Interviewer: What is the target?

Designer: Acyl carrier protein from bacteria, a small, acidic protein that carries growing fatty acid chains while they are built.
Target sequence: MADFEKIKSIIVEQLGVDESEVNIDAHFINDLGADSLDTVELVMALEEEFGVEISDEIAEKIQTVGDVIKHIDSLKQ

Interviewer: And what is the binder?

Designer: A nanobody, a single antibody domain that binds mainly through three loops, CDR1, CDR2 and CDR3. Residues are numbered sequentially along each chain.
Starting nanobody: QVQLVESGGGLVQAGGSLRLSCAASGRTSSIAIMAWFRQAPGKEREFVAAVNSSGRSVYADSVKGRFTISRDNAKNTVFLQMNSLKPEDTAVYYCAAGLEVVRVRRPESYDYWGQGTQVTVSS

Interviewer: Where does it sit on the target?

Designer: Mostly against the helix from Glu41 to Glu49, with Glu13 and Gln14 on one side and the loop from Gly51 to Ser55 on another. The surface mixes acidic residues with greasy ones such as Leu37, Val40 and Met44. The structures are computed, and the effect of each edit is inferred from how a structure prediction model rates the interface; nothing here is measured.

Interviewer: Explain how S54R + R103S, in CDR2 and CDR3, changes binding to the target.

Designer: It erodes predicted binding badly, so the working design stays as it is. Ser54 hydrogen-bonds to the target's Glu47, while the Arg103 side chain bonds to the backbone of Glu13 and its own backbone bonds to Gln14. The model finds no trustworthy placement for either new residue. Losing a positive charge near Glu13 may hurt, but the two edits can't be separated.

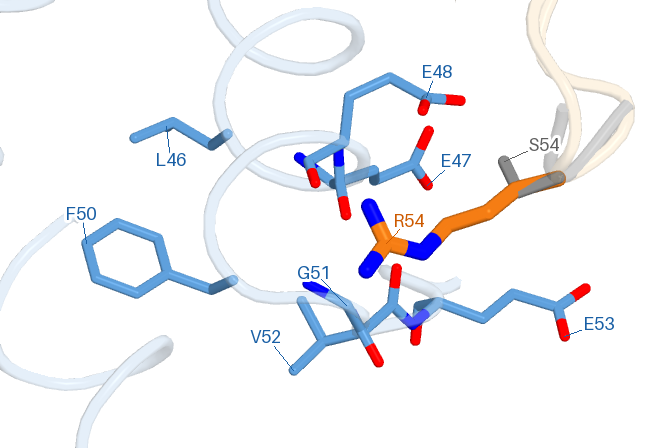
Close-up of S54R laid onto the earlier design's pose, with the old side chain gray, the new one orange and target residues, including Glu47, Gly51 and Glu53, in blue. Here and below, any dashes link polar atoms that lie close in one sampled model; the description keeps to bonds found in a majority of the models.

Interviewer: Would N52E, in CDR2, strengthen how the binder grips the target?

Designer: No, the predicted grip weakens greatly, and the edit is dropped. Asn52 is busy: its side chain hydrogen-bonds to the backbone of Met44 and to Glu47, and it lies against Met44 and Glu48. With glutamate there, the model no longer commits to a pose. The likely reason is charge, since a negative side chain lands beside two target glutamates.

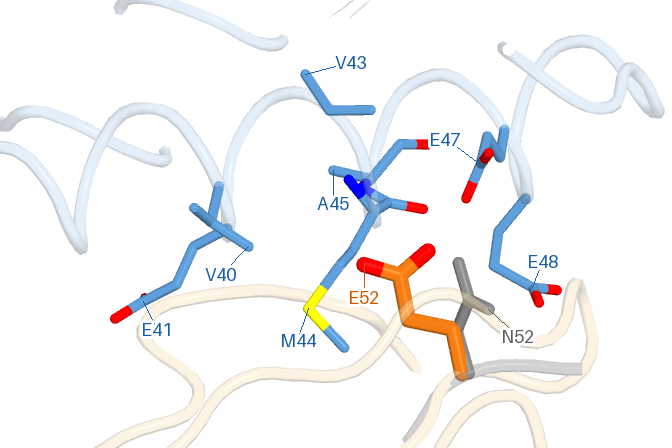
Close-up of N52E laid onto the earlier design's pose, with target residues including Met44, Glu47 and Glu48.

Interviewer: What would you expect R56F, also in CDR2, to do to the strength of binding, if anything?

Designer: Probably weaken it, so Arg56 stays. Arg56 forms salt bridges with Glu47 and Asp56 of the target, bonds to the backbone of Ile54, and touches Val43, Met44 and Glu47. Phenylalanine keeps those three touches and adds Val40 and Ala59, while the binder's Ile33 gains contact with Met44. The extra greasy contact apparently doesn't repay the lost charge pairing.

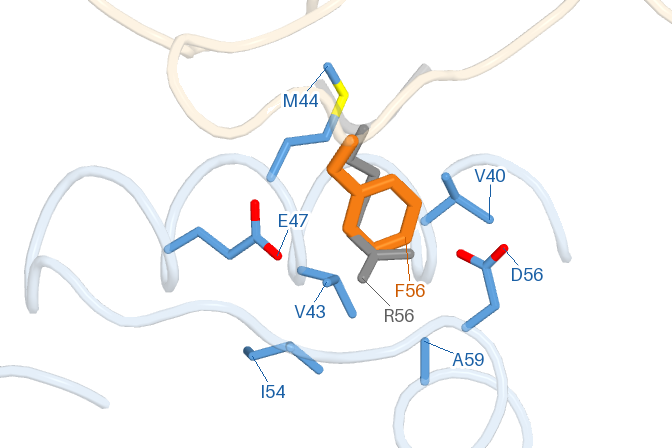
Close-up of R56F, with target residues including Val43, Met44, Glu47 and Asp56.

Interviewer: How does V101I, in CDR3, change binding?

Designer: It erodes it, by the model's estimate, and Val101 is kept. Valine rests on Met44, Ala45 and Glu48, and its backbone bonds to Gln14. Isoleucine, one carbon larger, keeps every one of those contacts. The only listed loss is elsewhere, where Asn52 no longer touches Glu48. That hardly explains the result; the added bulk may fit poorly.

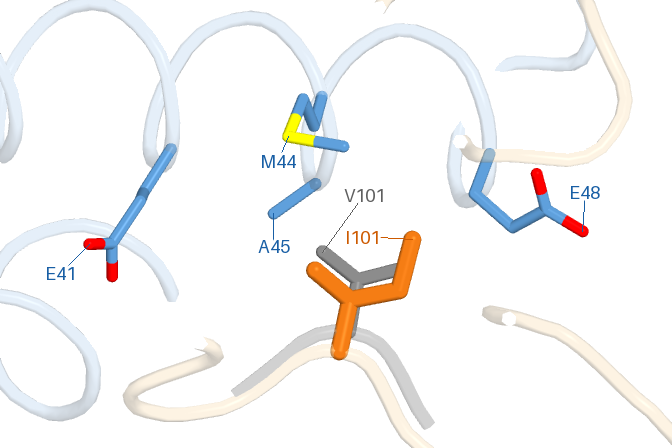
Close-up of V101I, with target residues Glu41, Met44, Ala45 and Glu48.

Interviewer: Would A32R + N52Y, in CDR1 and CDR2, strengthen the grip?

Designer: No, it is predicted to be much weaker, and neither edit is carried forward. Ala32 is a small residue lying against Glu48, and Asn52 has the hydrogen bonds I described to Met44 and Glu47. Neither replacement gets a reliable placement. Arginine could in principle pair with Glu48, but tyrosine can't simply replace asparagine's small polar group. Which edit does the harm is unknown.

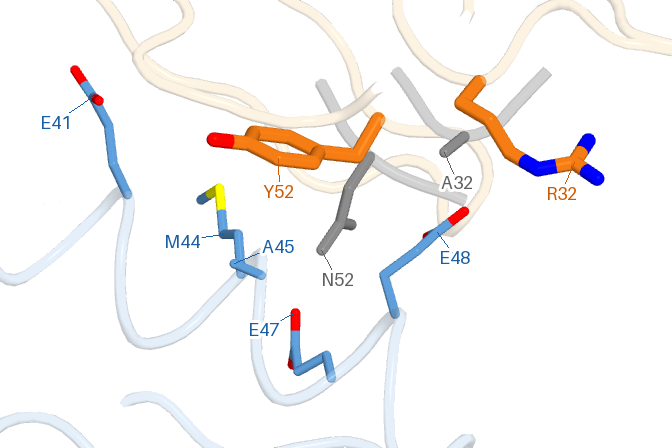
Close-up of N52Y + A32R, with target residues including Met44, Glu47 and Glu48.

Interviewer: What would you expect from S54W + V104R, in CDR2 and CDR3?

Designer: Probably weaker binding, so the working design is unchanged. Trp54 swaps serine's bond to the Glu47 side chain for one to that residue's backbone, and spreads over Glu47, Gly51, Val52 and Glu53. Arg104 gains a salt bridge with Glu41, but the backbone hydrogen bond that Val104 makes to Glu41 disappears. Ile33 also picks up Met44. Perhaps that lost backbone bond matters, though the pair doesn't show which edit costs more.

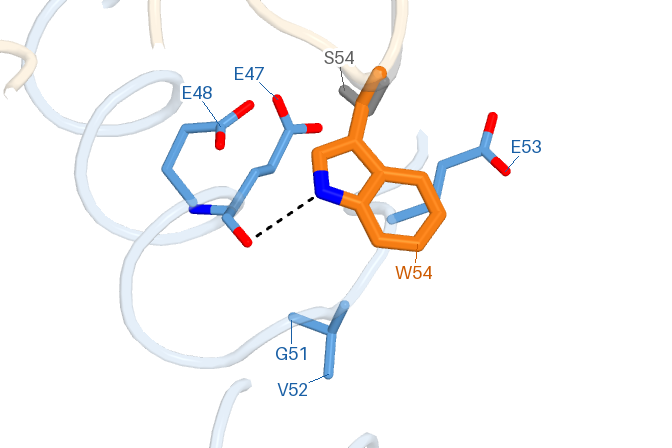
Close-up of S54W, with target residues including Glu47, Gly51, Val52 and Glu53.

Interviewer: Explain what N52R + R105I, in CDR2 and CDR3, does to binding.

Designer: It erodes it severely in the prediction, and both edits are left out. Arg105 makes salt bridges with Asp35, Asp38 and Glu41 and lies against Leu37 and Glu41; isoleucine can't form salt bridges. Arg52 would bring positive charge towards glutamates, yet the model can't place either residue with confidence. So a favorable charge at 52 doesn't rescue this pair, and the blame can't be divided.

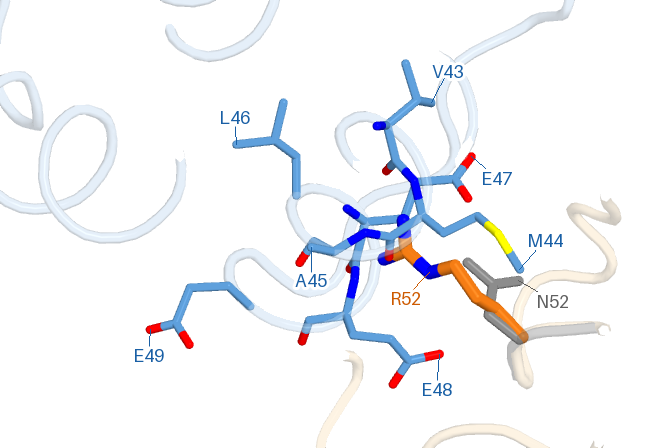
Close-up of N52R laid onto the earlier design's pose, with target residues including Met44, Glu47 and Glu48.

Interviewer: Would R105L, on its own, tighten the grip?

Designer: No, predicted binding stays roughly where it was, and the working design keeps Arg105. Leucine loses all three salt bridges and the contact with Glu41, holding only Leu37. Elsewhere, Ser54 gains Glu53, Val58 loses Val40, and the backbone bond from Arg103 to Gln14 goes. Greasy contact with Leu37 may offset some of the loss, but these contacts alone would suggest a worse result.

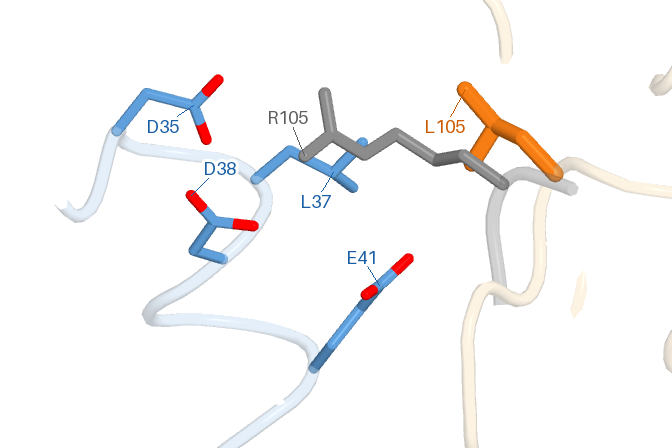
Close-up of R105L, with target residues Asp35, Leu37, Asp38 and Glu41.

Interviewer: What would you expect E100R + V102I, both in CDR3, to do to the strength of binding?

Designer: Probably strengthen it, so both edits are carried forward. Glu100 sits near the target's Glu13, two negative charges facing each other. Arg100 turns that into a salt bridge. Ile102 still rests on Glu13, as Val102 did. The charge reversal is the plausible reason, but the edits arrive together, so neither earns the credit alone.

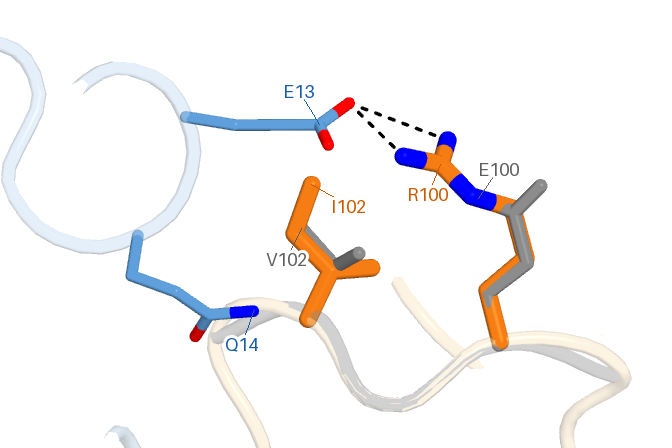
Close-up of V102I + E100R, with target residues Glu13 and Gln14.

Interviewer: On that new working design, how does V101D change binding?

Designer: It erodes predicted binding heavily, and Val101 remains. Asp101 still touches Met44, Ala45 and Glu48, but the backbone bond to Gln14 is lost and its negative charge now lies close to Glu48. Ile102 gains contact with Gln14, which doesn't compensate. Repulsion between like charges is the likely cause.

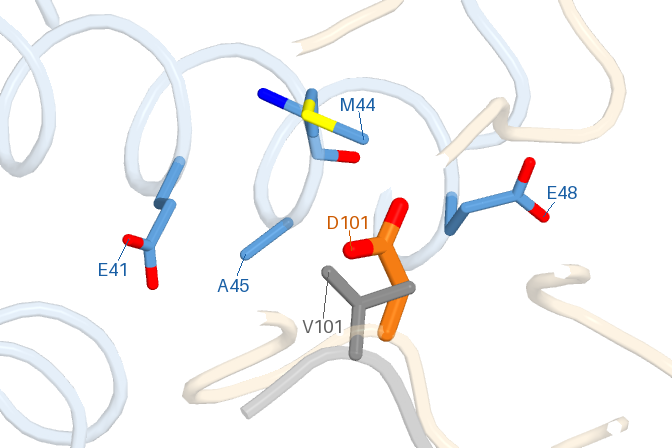
Close-up of V101D, with target residues Glu41, Met44, Ala45 and Glu48.

Interviewer: Would S53T + S54W, neighbors in CDR2, strengthen the grip?

Designer: Yes, predicted binding improves, and both edits join the working design. Thr53 keeps serine's hydrogen bonds to Glu48, through both backbone and side chain, and adds contact with that residue. Trp54 bonds to the backbone of Glu47 and covers Glu47, Gly51, Val52 and Glu53, where Ser54 had only its bond to Glu47. The broader contact probably helps, but the two contributions aren't separated.

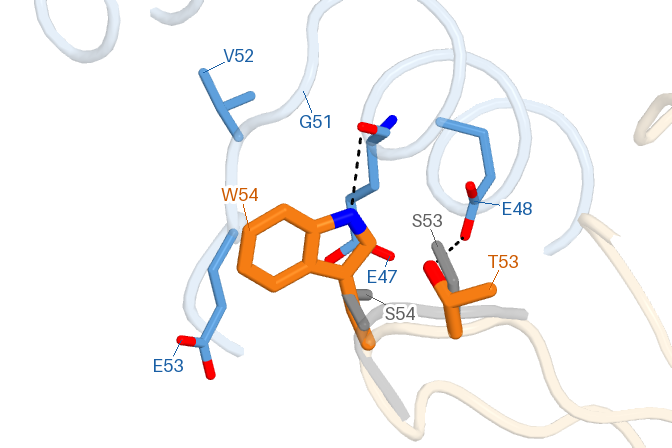
Close-up of S54W + S53T, with target residues including Glu47, Glu48, Val52 and Glu53.

Interviewer: What would you expect V101S to do, if anything?

Designer: Probably strengthen binding, so Ser101 is carried forward. The contacts don't explain it: serine touches only Glu48, giving up Met44, Ala45 and the backbone bond to Gln14. One tentative reading is that a small, polar, uncharged side chain is more at ease beside Glu48 than a greasy or negative one.

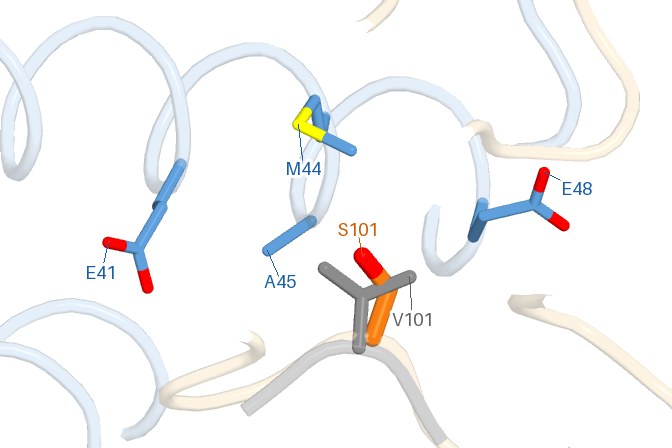
Close-up of V101S, with target residues Glu41, Met44, Ala45 and Glu48.

Interviewer: Explain how I33Y + A50G, in CDR1 and CDR2, affects binding.

Designer: It erodes it sharply, as modelled, so Ile33 and Ala50 stay. Both make only marginal contact with Met44. Tyr33 touches that methionine more fully, and Gly50 remains marginal. Nothing listed accounts for so large a drop, and the two edits aren't tested apart.

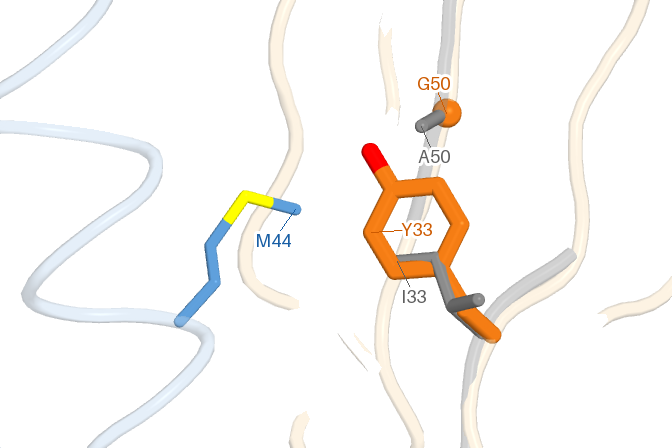
Close-up of I33Y + A50G, with the target's Met44.

Interviewer: Would N52T + S101V, in CDR2 and CDR3, strengthen the grip?

Designer: No, the predicted grip is far weaker, and the working design keeps Asn52 and Ser101. Thr52 touches only Met44, losing asparagine's hydrogen bonds to Met44 and Glu47. Val101 regains Met44, Ala45 and the backbone bond to Gln14, and adds one to Glu48. Trp54 gains a bond to Glu47 and contact with Glu48, but Ala32 loses Glu48 and Thr53 loses both its hydrogen bonds there. The lost polar bonds are a plausible cause, shared between the edits.

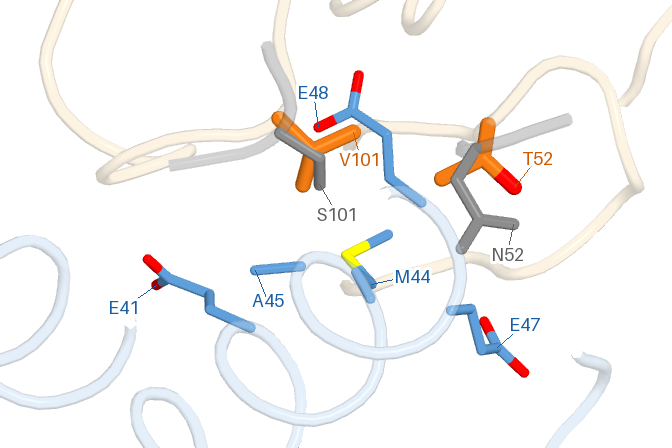
Close-up of S101V + N52T, with target residues including Met44, Ala45, Glu47 and Glu48.

Interviewer: What would you expect R56I, in CDR2, to do?

Designer: Probably weaken binding a great deal, so Arg56 stays. Its salt bridges to Glu47 and Asp56 and its bond to the Ile54 backbone are beyond the reach of a purely greasy side chain. The model gives isoleucine no dependable position. Lost charge pairing is the simplest explanation.

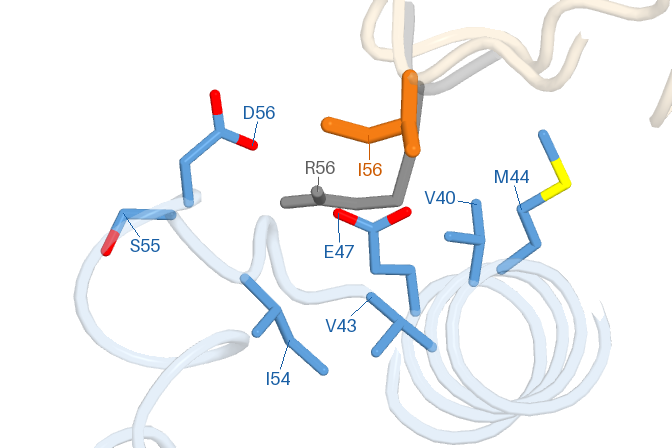
Close-up of R56I, with target residues including Met44, Glu47, Ile54 and Asp56.

Interviewer: How does R56S + I102V, in CDR2 and CDR3, change binding?

Designer: It erodes predicted binding, and neither edit is kept. Ser56 retains one hydrogen bond to Glu47 but loses the salt bridges, the Ile54 bond and the contacts with Val43 and Met44. Val102 still rests on Glu13, and the Ser101 backbone gains a bond to Gln14. Serine's missing charge and shorter reach probably matter, though I102V may contribute.

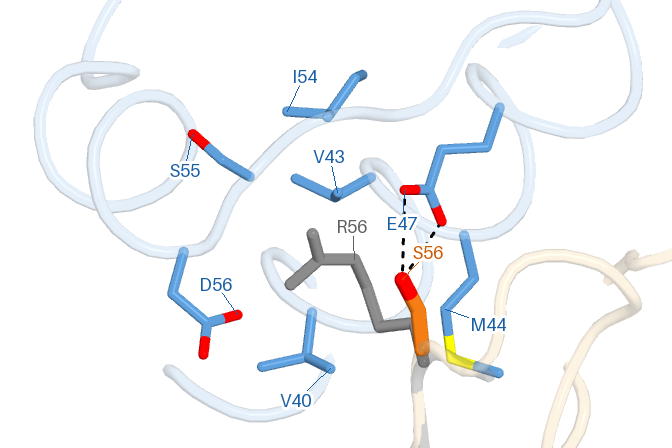
Close-up of R56S, with target residues including Met44, Glu47, Ile54 and Asp56.

Interviewer: Would R56E + S101A, in the same two loops, strengthen the grip?

Designer: No, it is expected to be much weaker, and both edits are rejected. Glu56 would put a negative charge where arginine pairs with Glu47 and Asp56, and Ala101 drops the hydroxyl of the serine beside Glu48. Neither gets a confident placement. Charge repulsion at 56 is the likelier culprit, but the pair leaves that unproven.

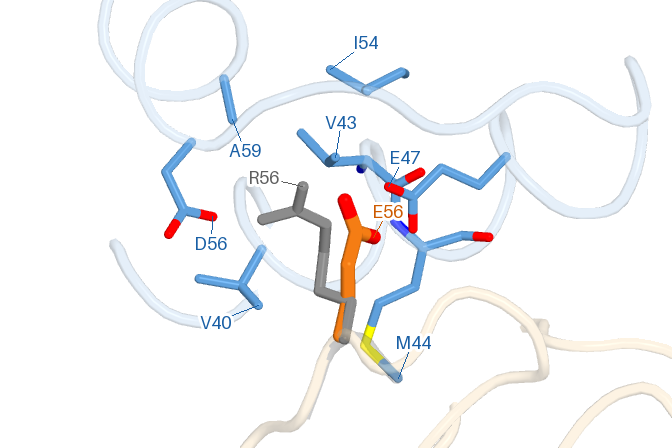
Close-up of R56E laid onto the earlier design's pose, with target residues including Met44, Glu47 and Asp56.

Interviewer: So which design comes out best?

Designer: The one carrying S53T, S54W, E100R, V101S and V102I. Its predicted binding is far better than the start's, and the modelled interface is confident, with Arg100 now pairing with both Glu13 and Glu49. Whether it really binds is unknown.
Best design: QVQLVESGGGLVQAGGSLRLSCAASGRTSSIAIMAWFRQAPGKEREFVAAVNTWGRSVYADSVKGRFTISRDNAKNTVFLQMNSLKPEDTAVYYCAAGLRSIRVRRPESYDYWGQGTQVTVSS

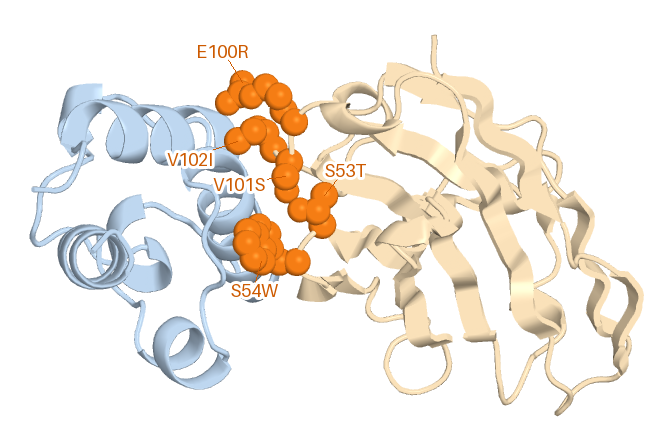
The whole final complex, with the target pale blue, the binder pale orange and the side chains that differ from the start shown as orange spheres.

Interviewer: What does this target want from a binder?

Designer: The predictions favor positive charge facing its acidic patches. Position 56 is the clearest case: arginine reaches Glu47 and Asp56, and phenylalanine or isoleucine alone does worse; serine and glutamate also fail, though each comes with another edit. Arginine at 100 looks useful against Glu13, but it was tested only alongside Ile102. At 105, the charge seems less essential, since leucine scores about the same.

Position 52 favors asparagine, with its hydrogen bonds to Met44 and Glu47. Glutamate alone does much worse, and arginine, tyrosine and threonine do too, in company. Position 101 favors small, polar serine over valine, with isoleucine and especially aspartate worse, though the contacts don't say why. At 53 and 54, threonine and tryptophan are favored as a pair, hugging Glu48 and the loop from Gly51 to Glu53.

What to avoid, on these predictions, is negative charge facing the glutamates, as at 52 and 101. Nor should extra contact be trusted by itself: phenylalanine at 56 gains some and still ranks worse, while serine at 101 loses some and ranks better.